# Mutations in a minibinder against Salmonella reactive intermediate/imine deaminase

The target is reactive intermediate/imine deaminase from Salmonella.

Target sequence: MNVIINSPDAPAAVGPYVQAVKANGFIFVSGCIPLEPETNTLCPGGIKEQTRRVMMNLQAVLNADGLKFSHIVKTTCFIRDMNEFPEFNEVYESFFNGQFPARSCIEVCRLPRDALVEIEAIVSQ

Starting binder sequence: EKYTLDVDSFDNLEGATLTVTDKDGKSKTFKVSPADIEEAGRYSIVSIEKDKRRYTVYLEKKTKEAWVLASAVKPDGKTKAIGSGKVTVRRR

Predicted complex (target, then binder):
């Protein structure tokens, strides 16, 4: 049985998706983009500001089910400009305590709302 | 709204205070207890729920910068995000 996870502290889902689904002992978190939760508008700033906003949105979704970053087993990261990877990476790593999930990171031509970064996650307790 | 976090130590936020000042200049102050604090890498994440409000503060301990999400707690128990922004961090 699939359980829908919804956090009021993360941007509301405004399309044919949910923030996350719990199934078979895993949680599949929809790609978070750097939207401000209260307005559902793009966070201003560059890759560091937007990555931080994504990580905070992800934390809000995890928190709705009592989960922490240490429960993430896989992330998939989409960034607009691989030249910004070091700055993205600095912010991304700051939310983990030395135990990192598996990760893919790829450069993409465009993200929703012209975001600079999007991160999806697979979580397990 | 303006947010100020006063800390005694960046390594232990017990006893820190969050001051929320509305646009009229009126302030409310909330004391951080150990139960409000979650550690995530270089971040301390502080969640305070009082007076029909919930404040989640993300403090990056290396840079000493912080951000907040404020939510209203409605009478039916549901919350709604109402603001976000940077937090002024001061060491006392």
């Amino acid at each position: 049985m699939n359980v829908i996870i919804n956090s009021p502290d993360a941007p509301a889902a405004v399309g044919p998706y949910v923030q996350a689904v719990k199934a078979n002992g895993f949680i599949f978190v929809s790609g978070c983009i750097p939207l401000e939760p209260e307005t559902n508008t793009l966070c201003p700033g560059g890759i560091k500001e937007q990555t931080r906003r994504v990580m905070m949105n992800l934390q809000a979704v995890l928190n709705a089910d009592g989960l922490k970053f240490s429960h993430i087993v896989k992330t998939t990261c989409f960034i607009r400009d691989m030249n910004e990877f070091p700055e993205f990476n600095e912010v991304y790593e700051s939310f983990f305590n030395g135990q990192f999930p598996a990760r893919s990171c790829i450069e993409v031509c465009r993200l929703p709302r012209d975001a600079l970064v999007e991160i999806e996650a697979i979580v397990s307790q | 709204e303006k947010y100020t976090l006063d800390v005694d130590s960046f390594d232990n936020l017990e006893g820190a205070t969050l001051t929320v000042t509305d646009k009229d200049g009126k302030s409310k102050t909330f004391k951080v207890s150990p139960a409000d604090i979650e550690e995530a890498g270089r971040y301390s994440i502080v969640s305070i729920e009082k007076d029909k409000r919930r404040y989640t503060v993300y403090l990056e301990k290396k840079t000493k910068e912080a951000w907040v999400l404020a939510s209203a707690v409605k009478p039916d128990g549901k919350t709604k995000a109402i603001g976000s922004g940077k937090v002024t961090v001061r060491r006392r």

Every structure and outcome described here is a computed prediction, and none comes from a binding measurement.

1. The binder mutation Tyr43→Trp raises predicted affinity. From its β-strand, the tyrosine rests against Ser94 and Phe95 on a target helix. Tryptophan keeps those contacts, reaches target Arg52 and Met56, and forms a hydrogen bond to Ser94. Its larger ring system probably covers more of this surface while offering an NH group as a donor. This mutant becomes the parent, the design on which further mutations are made.

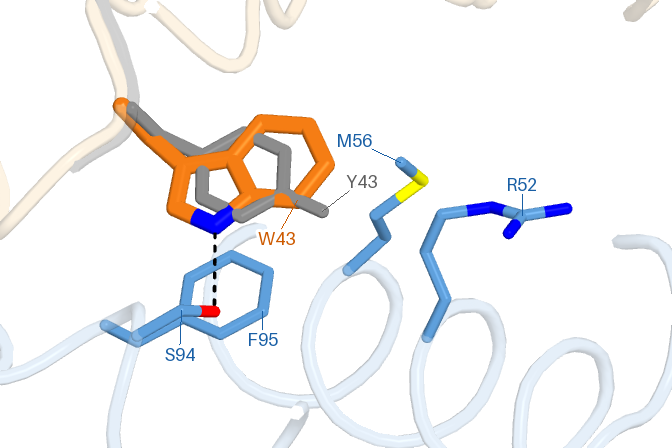
Tyr43→Trp beside target Arg52, Met56, Ser94 and Phe95, with the old side chain gray, the new one orange and target residues blue. Throughout, dashed lines are the polar contacts of just the one model drawn; the text counts only contacts that most of the models share.

2. With Ser47→Pro, on the same binder strand, the modelled interaction gets stronger. Neither serine nor proline has a lasting contact with the target. Elsewhere, binder Glu38 gains a hydrogen bond to target Gln59, and Trp43 loses touch with target Met56. Proline restricts the backbone and may subtly reposition the strand, but the contacts do not establish the cause. The new parent carries both Trp43 and Pro47.

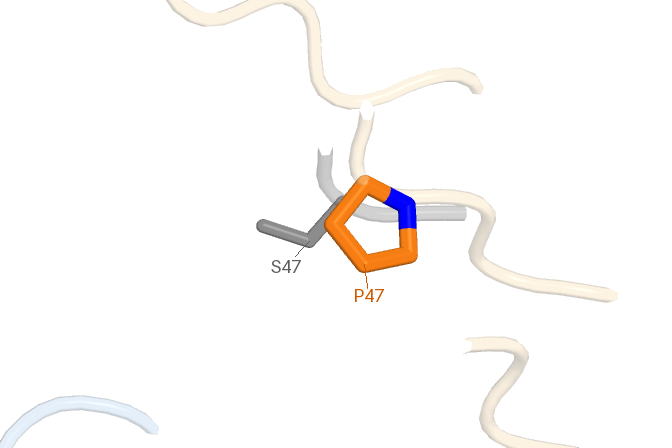
Ser47→Pro, with no target residue near enough to be drawn.

3. Leu69→Phe ranks worse than the parent. Both side chains at this binder strand position meet the target loop residues Asp9 and Pro37. In the mutant, however, binder Ser71 loses its hydrogen bond to Asp9, and binder Ala81 loses its contact with Pro37. The bulkier, stiffer ring may hold the loops away from these small neighbours, so leucine stays.

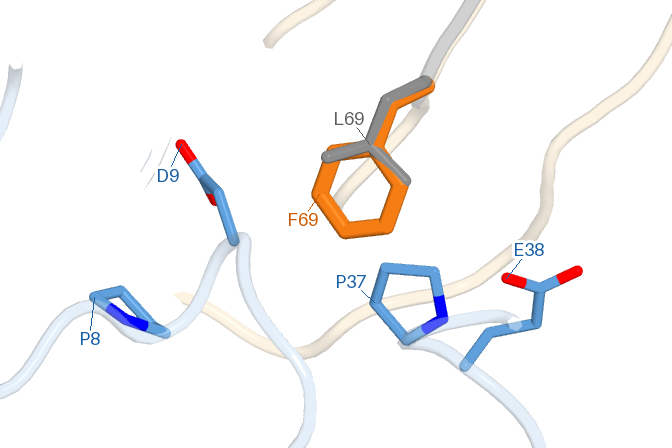
Leu69→Phe with target Pro8, Asp9, Pro37 and Glu38.

4. Predicted binding is reduced by Thr79→Leu. In the parent, this strand threonine forms a hydrogen bond to target Asp9. Leucine has no hydroxyl and lies against target Pro8 instead. A nonpolar contact seems a poor exchange for a polar partner to the carboxylate, and the mutation is dropped.

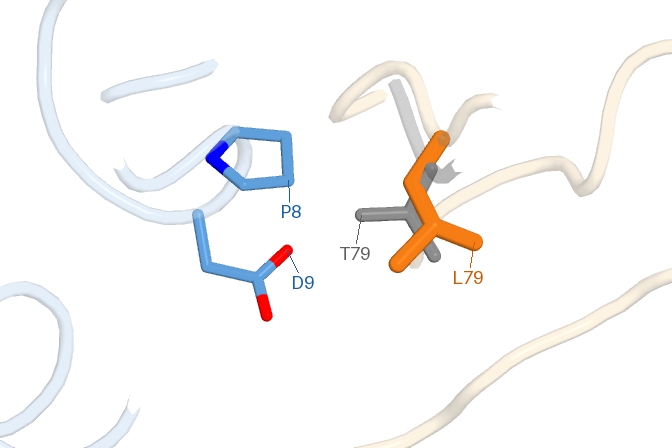
Thr79→Leu next to target Pro8 and Asp9.

5. Ser84→Thr leaves predicted binding essentially unchanged. The serine, on a binder strand, makes hydrogen bonds to target loop residues Glu36 and Glu38, including a backbone hydrogen bond with the latter. Threonine preserves these and adds packing against Pro37 and Glu38, while binder Trp43 regains target Met56. The shared hydroxyl appears to be what matters, since the additional contacts bring no clear gain. The parent keeps serine.

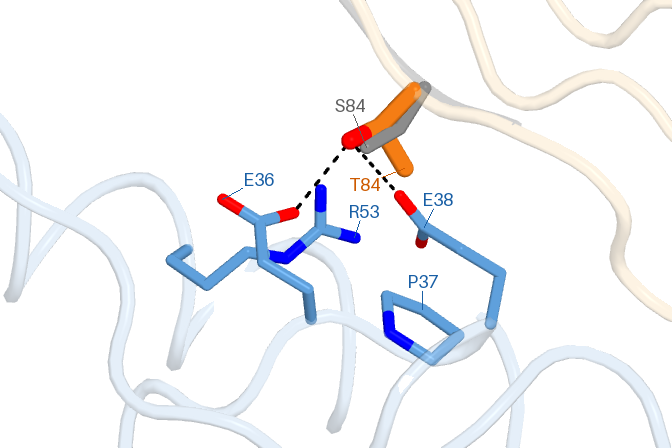
Ser84→Thr among target Glu36, Pro37, Glu38 and Arg53.

6. The Tyr58→Phe mutant ranks about level with the parent. This binder strand tyrosine lies across Met56 and Gln59 of a target helix and forms a hydrogen bond to Gln59. Phenylalanine gives up the bond but covers both residues, and Trp43 again touches Met56. The hydroxyl therefore looks dispensable so long as the ring remains. With nothing gained, tyrosine is retained.

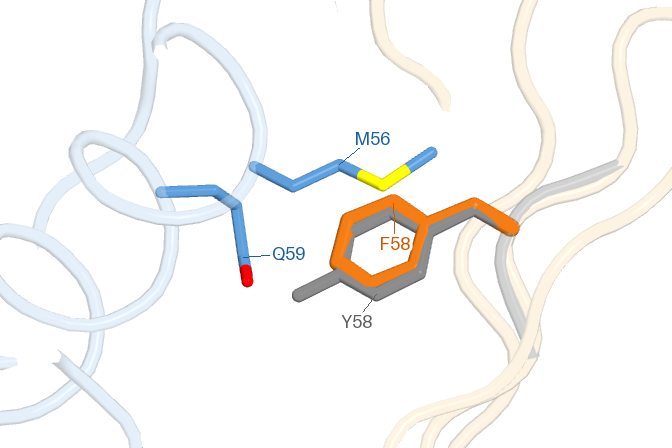
Tyr58→Phe against target Met56 and Gln59.

7. For Tyr58→His, predicted affinity falls sharply. Histidine still touches target Met56 and bonds to Gln59, but it no longer packs against Gln59. Binder Glu38 also exchanges its hydrogen bond to Gln59 for a salt bridge with target Lys68, and Trp43 regains Met56. Set beside the phenylalanine mutant, this suggests that coverage by a larger, less polar ring counts for more than the hydrogen bond. The parent is unchanged.

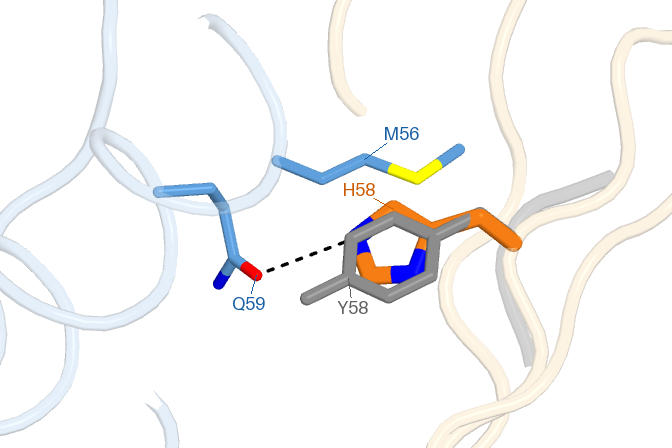
Tyr58→His with target Met56 and Gln59.

8. The modelled interaction gets weaker with Ile82→His. Old and new side chains alike only graze target Glu38 from their binder strand. Further away, Tyr58 loses its packing against target Gln59, while Trp43 picks up Met56. Isoleucine suits β-strands and may help hold the sheet in shape, although the local contacts leave the result unexplained. The mutation is not carried forward.

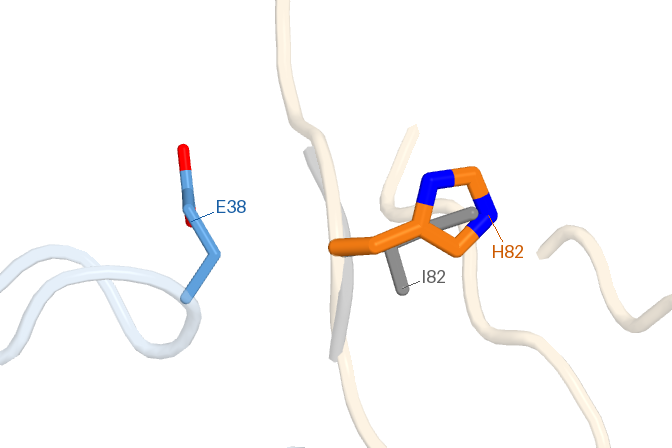
Ile82→His near target Glu38.

9. Ser84→Tyr ranks far worse. The hydrogen bonds from this binder position to target Glu36 and Glu38 disappear, including the backbone one, and the ring settles against the helix residues Arg53 and Met56. Tyrosine has a hydroxyl too, but probably carries it too far out to serve the acidic loop as serine and threonine do. Binder Trp43 regains Met56 here as well, a contact that evidently says little about the outcome. Serine remains.

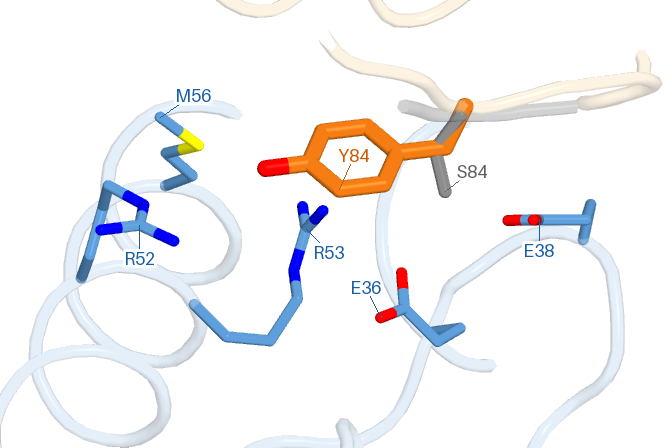
Ser84→Tyr with target Glu36, Glu38, Arg52, Arg53 and Met56.

10. Trp43→Phe lowers predicted affinity. Phenylalanine still meets target Ser94 and Phe95, but loses the contact with Arg52 and the hydrogen bond to Ser94. Its footprint resembles that of the original tyrosine, which also falls short of tryptophan. The indole's reach and its donor group may both contribute, and these mutants cannot separate the two. Tryptophan is kept.

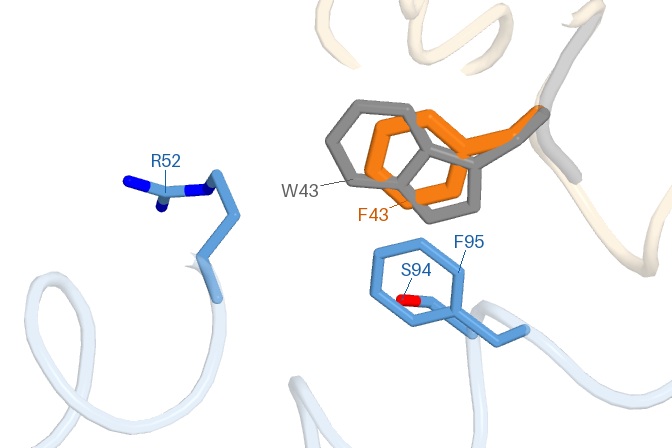
Trp43→Phe beside target Arg52, Ser94 and Phe95.

11. Predicted binding is greatly reduced by Gly41→Val. The glycine sits in a binder loop that skims target Ser94, Phe95, Phe96 and Asn97. The mutant cannot be placed reliably on the target, so its contacts are unknown. A branched side chain may not fit in so narrow a gap, or the loop may need backbone angles that glycine adopts most easily. Its light contacts understate the glycine's apparent importance, and it stays.

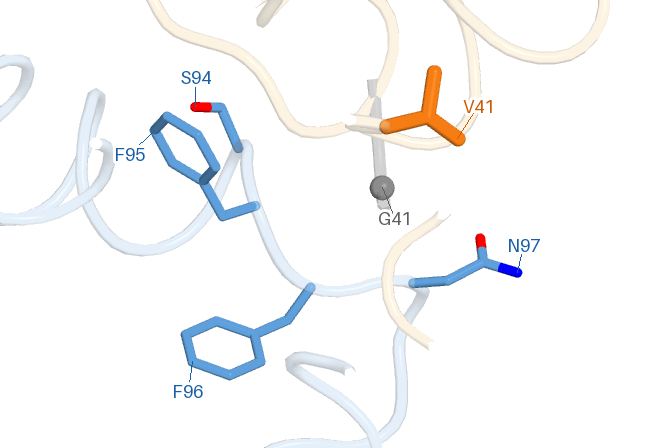
Gly41→Val laid onto the parent's pose, with target Ser94, Phe95, Phe96 and Asn97.

12. With Tyr58→Ile, the modelled interaction becomes much weaker. Isoleucine keeps the contact with target Met56 but neither covers Gln59 nor bonds to it, and binder Glu38 loses its own hydrogen bond to Gln59. Hydrophobicity alone seems insufficient. Of the residues tried here, only tyrosine and phenylalanine span both Met56 and Gln59, which points to a need for a broad, flat ring. The parent keeps Tyr58.

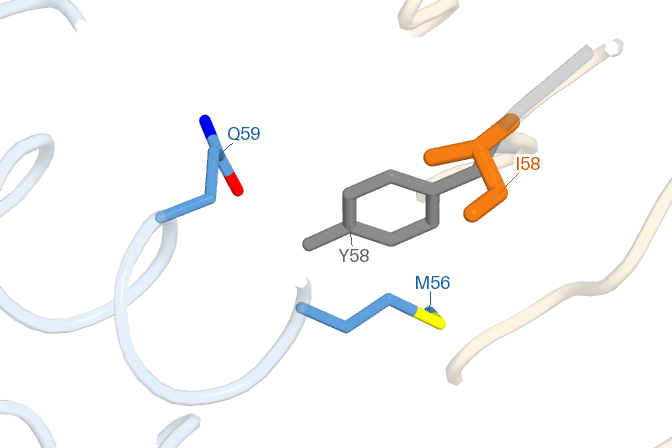
Tyr58→Ile facing target Met56 and Gln59.

13. Trp67→Glu brings a steep fall in predicted affinity. In the parent, this binder strand tryptophan lies against Arg52 and Met56 on the target helix. A glutamate might in principle pair with the arginine, but the mutant yields no trustworthy binding arrangement. The likely cost is the loss of a wide aromatic surface, together with a charge placed beside the nonpolar methionine. The mutation is discarded.

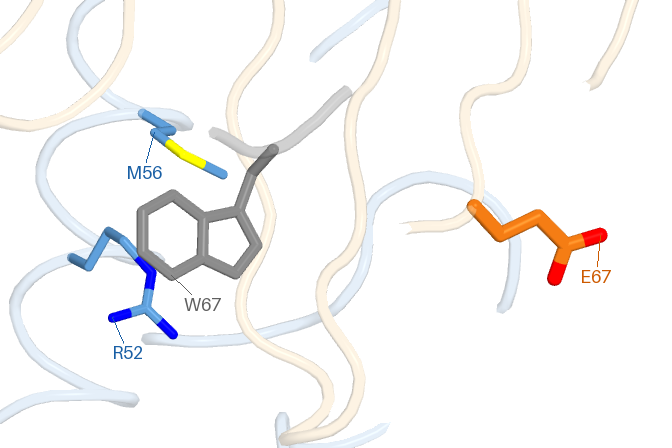
Trp67→Glu laid onto the parent's pose, near target Arg52 and Met56.

14. The Trp43→Arg mutant ranks far below the parent. Tryptophan contacts target Arg52, Ser94 and Phe95, whereas with arginine the binder's position is too uncertain to assign contacts. Arginine is long and can donate hydrogen bonds, but it lacks an aromatic ring and would bring positive charge close to Arg52. Either could explain why it does so poorly at a site where all the aromatic residues tried give a defined complex. Trp43 stays.

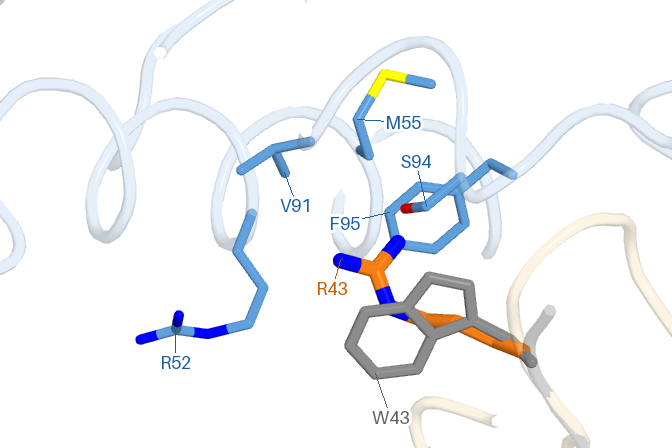
Trp43→Arg laid onto the parent's pose, with target Arg52, Met55, Val91, Ser94 and Phe95.

15. Ala40→Thr reduces predicted binding. The alanine, on a binder strand, nestles against target Phe69. Threonine instead touches Phe95 and forms a hydrogen bond to the backbone of Ser94. Meanwhile binder Glu38 loses its bond to target Gln59, and Trp43 regains Met56. The larger side chain may shift this part of the sheet, at a cost that the new hydrogen bond does not repay. Alanine is retained.

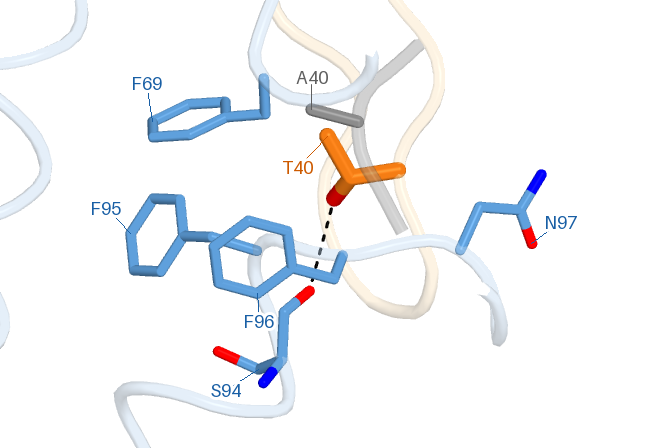
Ala40→Thr among target Phe69, Ser94, Phe95, Phe96 and Asn97.

16. Predicted affinity falls a long way with Trp67→Ile. Isoleucine touches the same target residues as tryptophan, Arg52 and Met56, so the identity of the partners does not account for the loss. It probably covers much less of them, and it has no aromatic face to offer the arginine or the methionine sulfur. Together with the glutamate mutant, this suggests that the site needs a large ring. The parent keeps tryptophan.

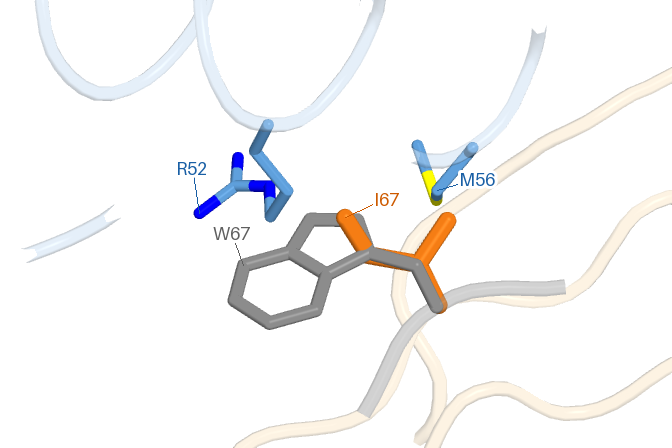
Trp67→Ile against target Arg52 and Met56.

17. Arg54→His makes little difference to predicted binding. The arginine, on a binder strand, forms a salt bridge with target Asp9, which histidine only brushes. Trp43 once more touches target Met56. The salt bridge seems to add little, perhaps because water competes for it and binder Ser71 and Thr79 already provide partners for Asp9. The mutant does not replace the parent.

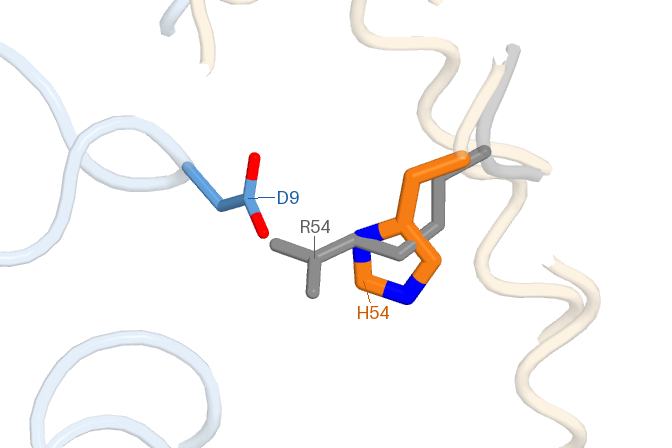
Arg54→His near target Asp9.

18. The binder mutation Glu38→Tyr makes the modelled interaction much weaker. From its strand, the glutamate forms a hydrogen bond to target Gln59 and lies alongside Lys68. Tyrosine keeps the Lys68 contact, touches target Phe69 and bonds to its backbone, but gives up Gln59. Losing that bond and the negative charge beside the lysine may outweigh the new contacts, and the ring's bulk could also be a problem. Glutamate stays.

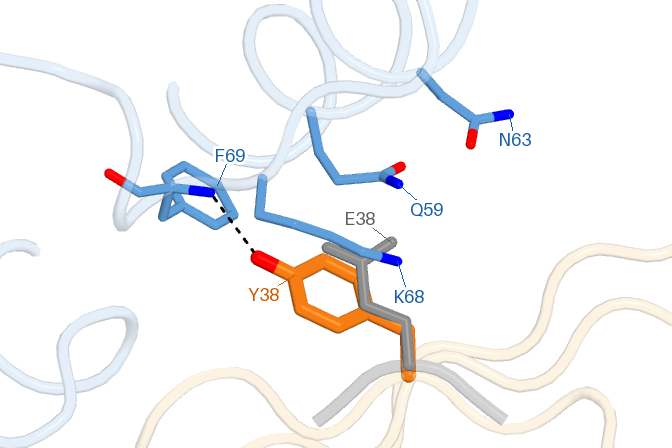
Glu38→Tyr with target Gln59, Asn63, Lys68 and Phe69.

The best design overall is the one from mutant 2, carrying Tyr43→Trp and Ser47→Pro. It ranks far better than the starting binder, and its interface is predicted with confidence.

Final binder sequence: EKYTLDVDSFDNLEGATLTVTDKDGKSKTFKVSPADIEEAGRWSIVPIEKDKRRYTVYLEKKTKEAWVLASAVKPDGKTKAIGSGKVTVRRR

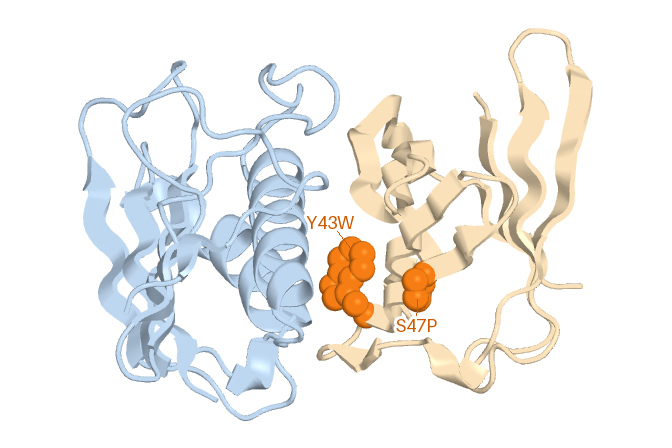
The whole final complex, with the target pale blue, the binder pale orange and the side chains that differ from the start as orange spheres.

On the target's helices, the predictions favor broad aromatic side chains. Binder position 43 does best with tryptophan, against target Arg52, Ser94 and Phe95. Position 67 also prefers tryptophan, over Arg52 and Met56. Position 58 accepts tyrosine or phenylalanine across Met56 and Gln59. Charged replacements at 43 and 67, isoleucine at 58 and 67, and histidine at 58 all carry large predicted costs.

At the target's acidic loops, the predictions favor short side chains with hydroxyls: serine or threonine at binder position 84 for target Glu36 and Glu38, and threonine at 79 for Asp9. Binder Ser71 also bonds to Asp9 but is untested, while the Arg54 salt bridge appears optional. Between these loops, leucine suits binder position 69 better than phenylalanine.

Around target Phe69 and Ser94 to Asn97, the models prefer the small binder residues Ala40 and Gly41, with binder Glu38 nearby to meet target Gln59 and Lys68. Pro47 and Ile82 are favored despite little or no direct contact. The main thing to avoid, by these predictions, is added bulk at positions 38, 40, 41, 69 and 79, or a large ring at 84, even when it offers new contacts.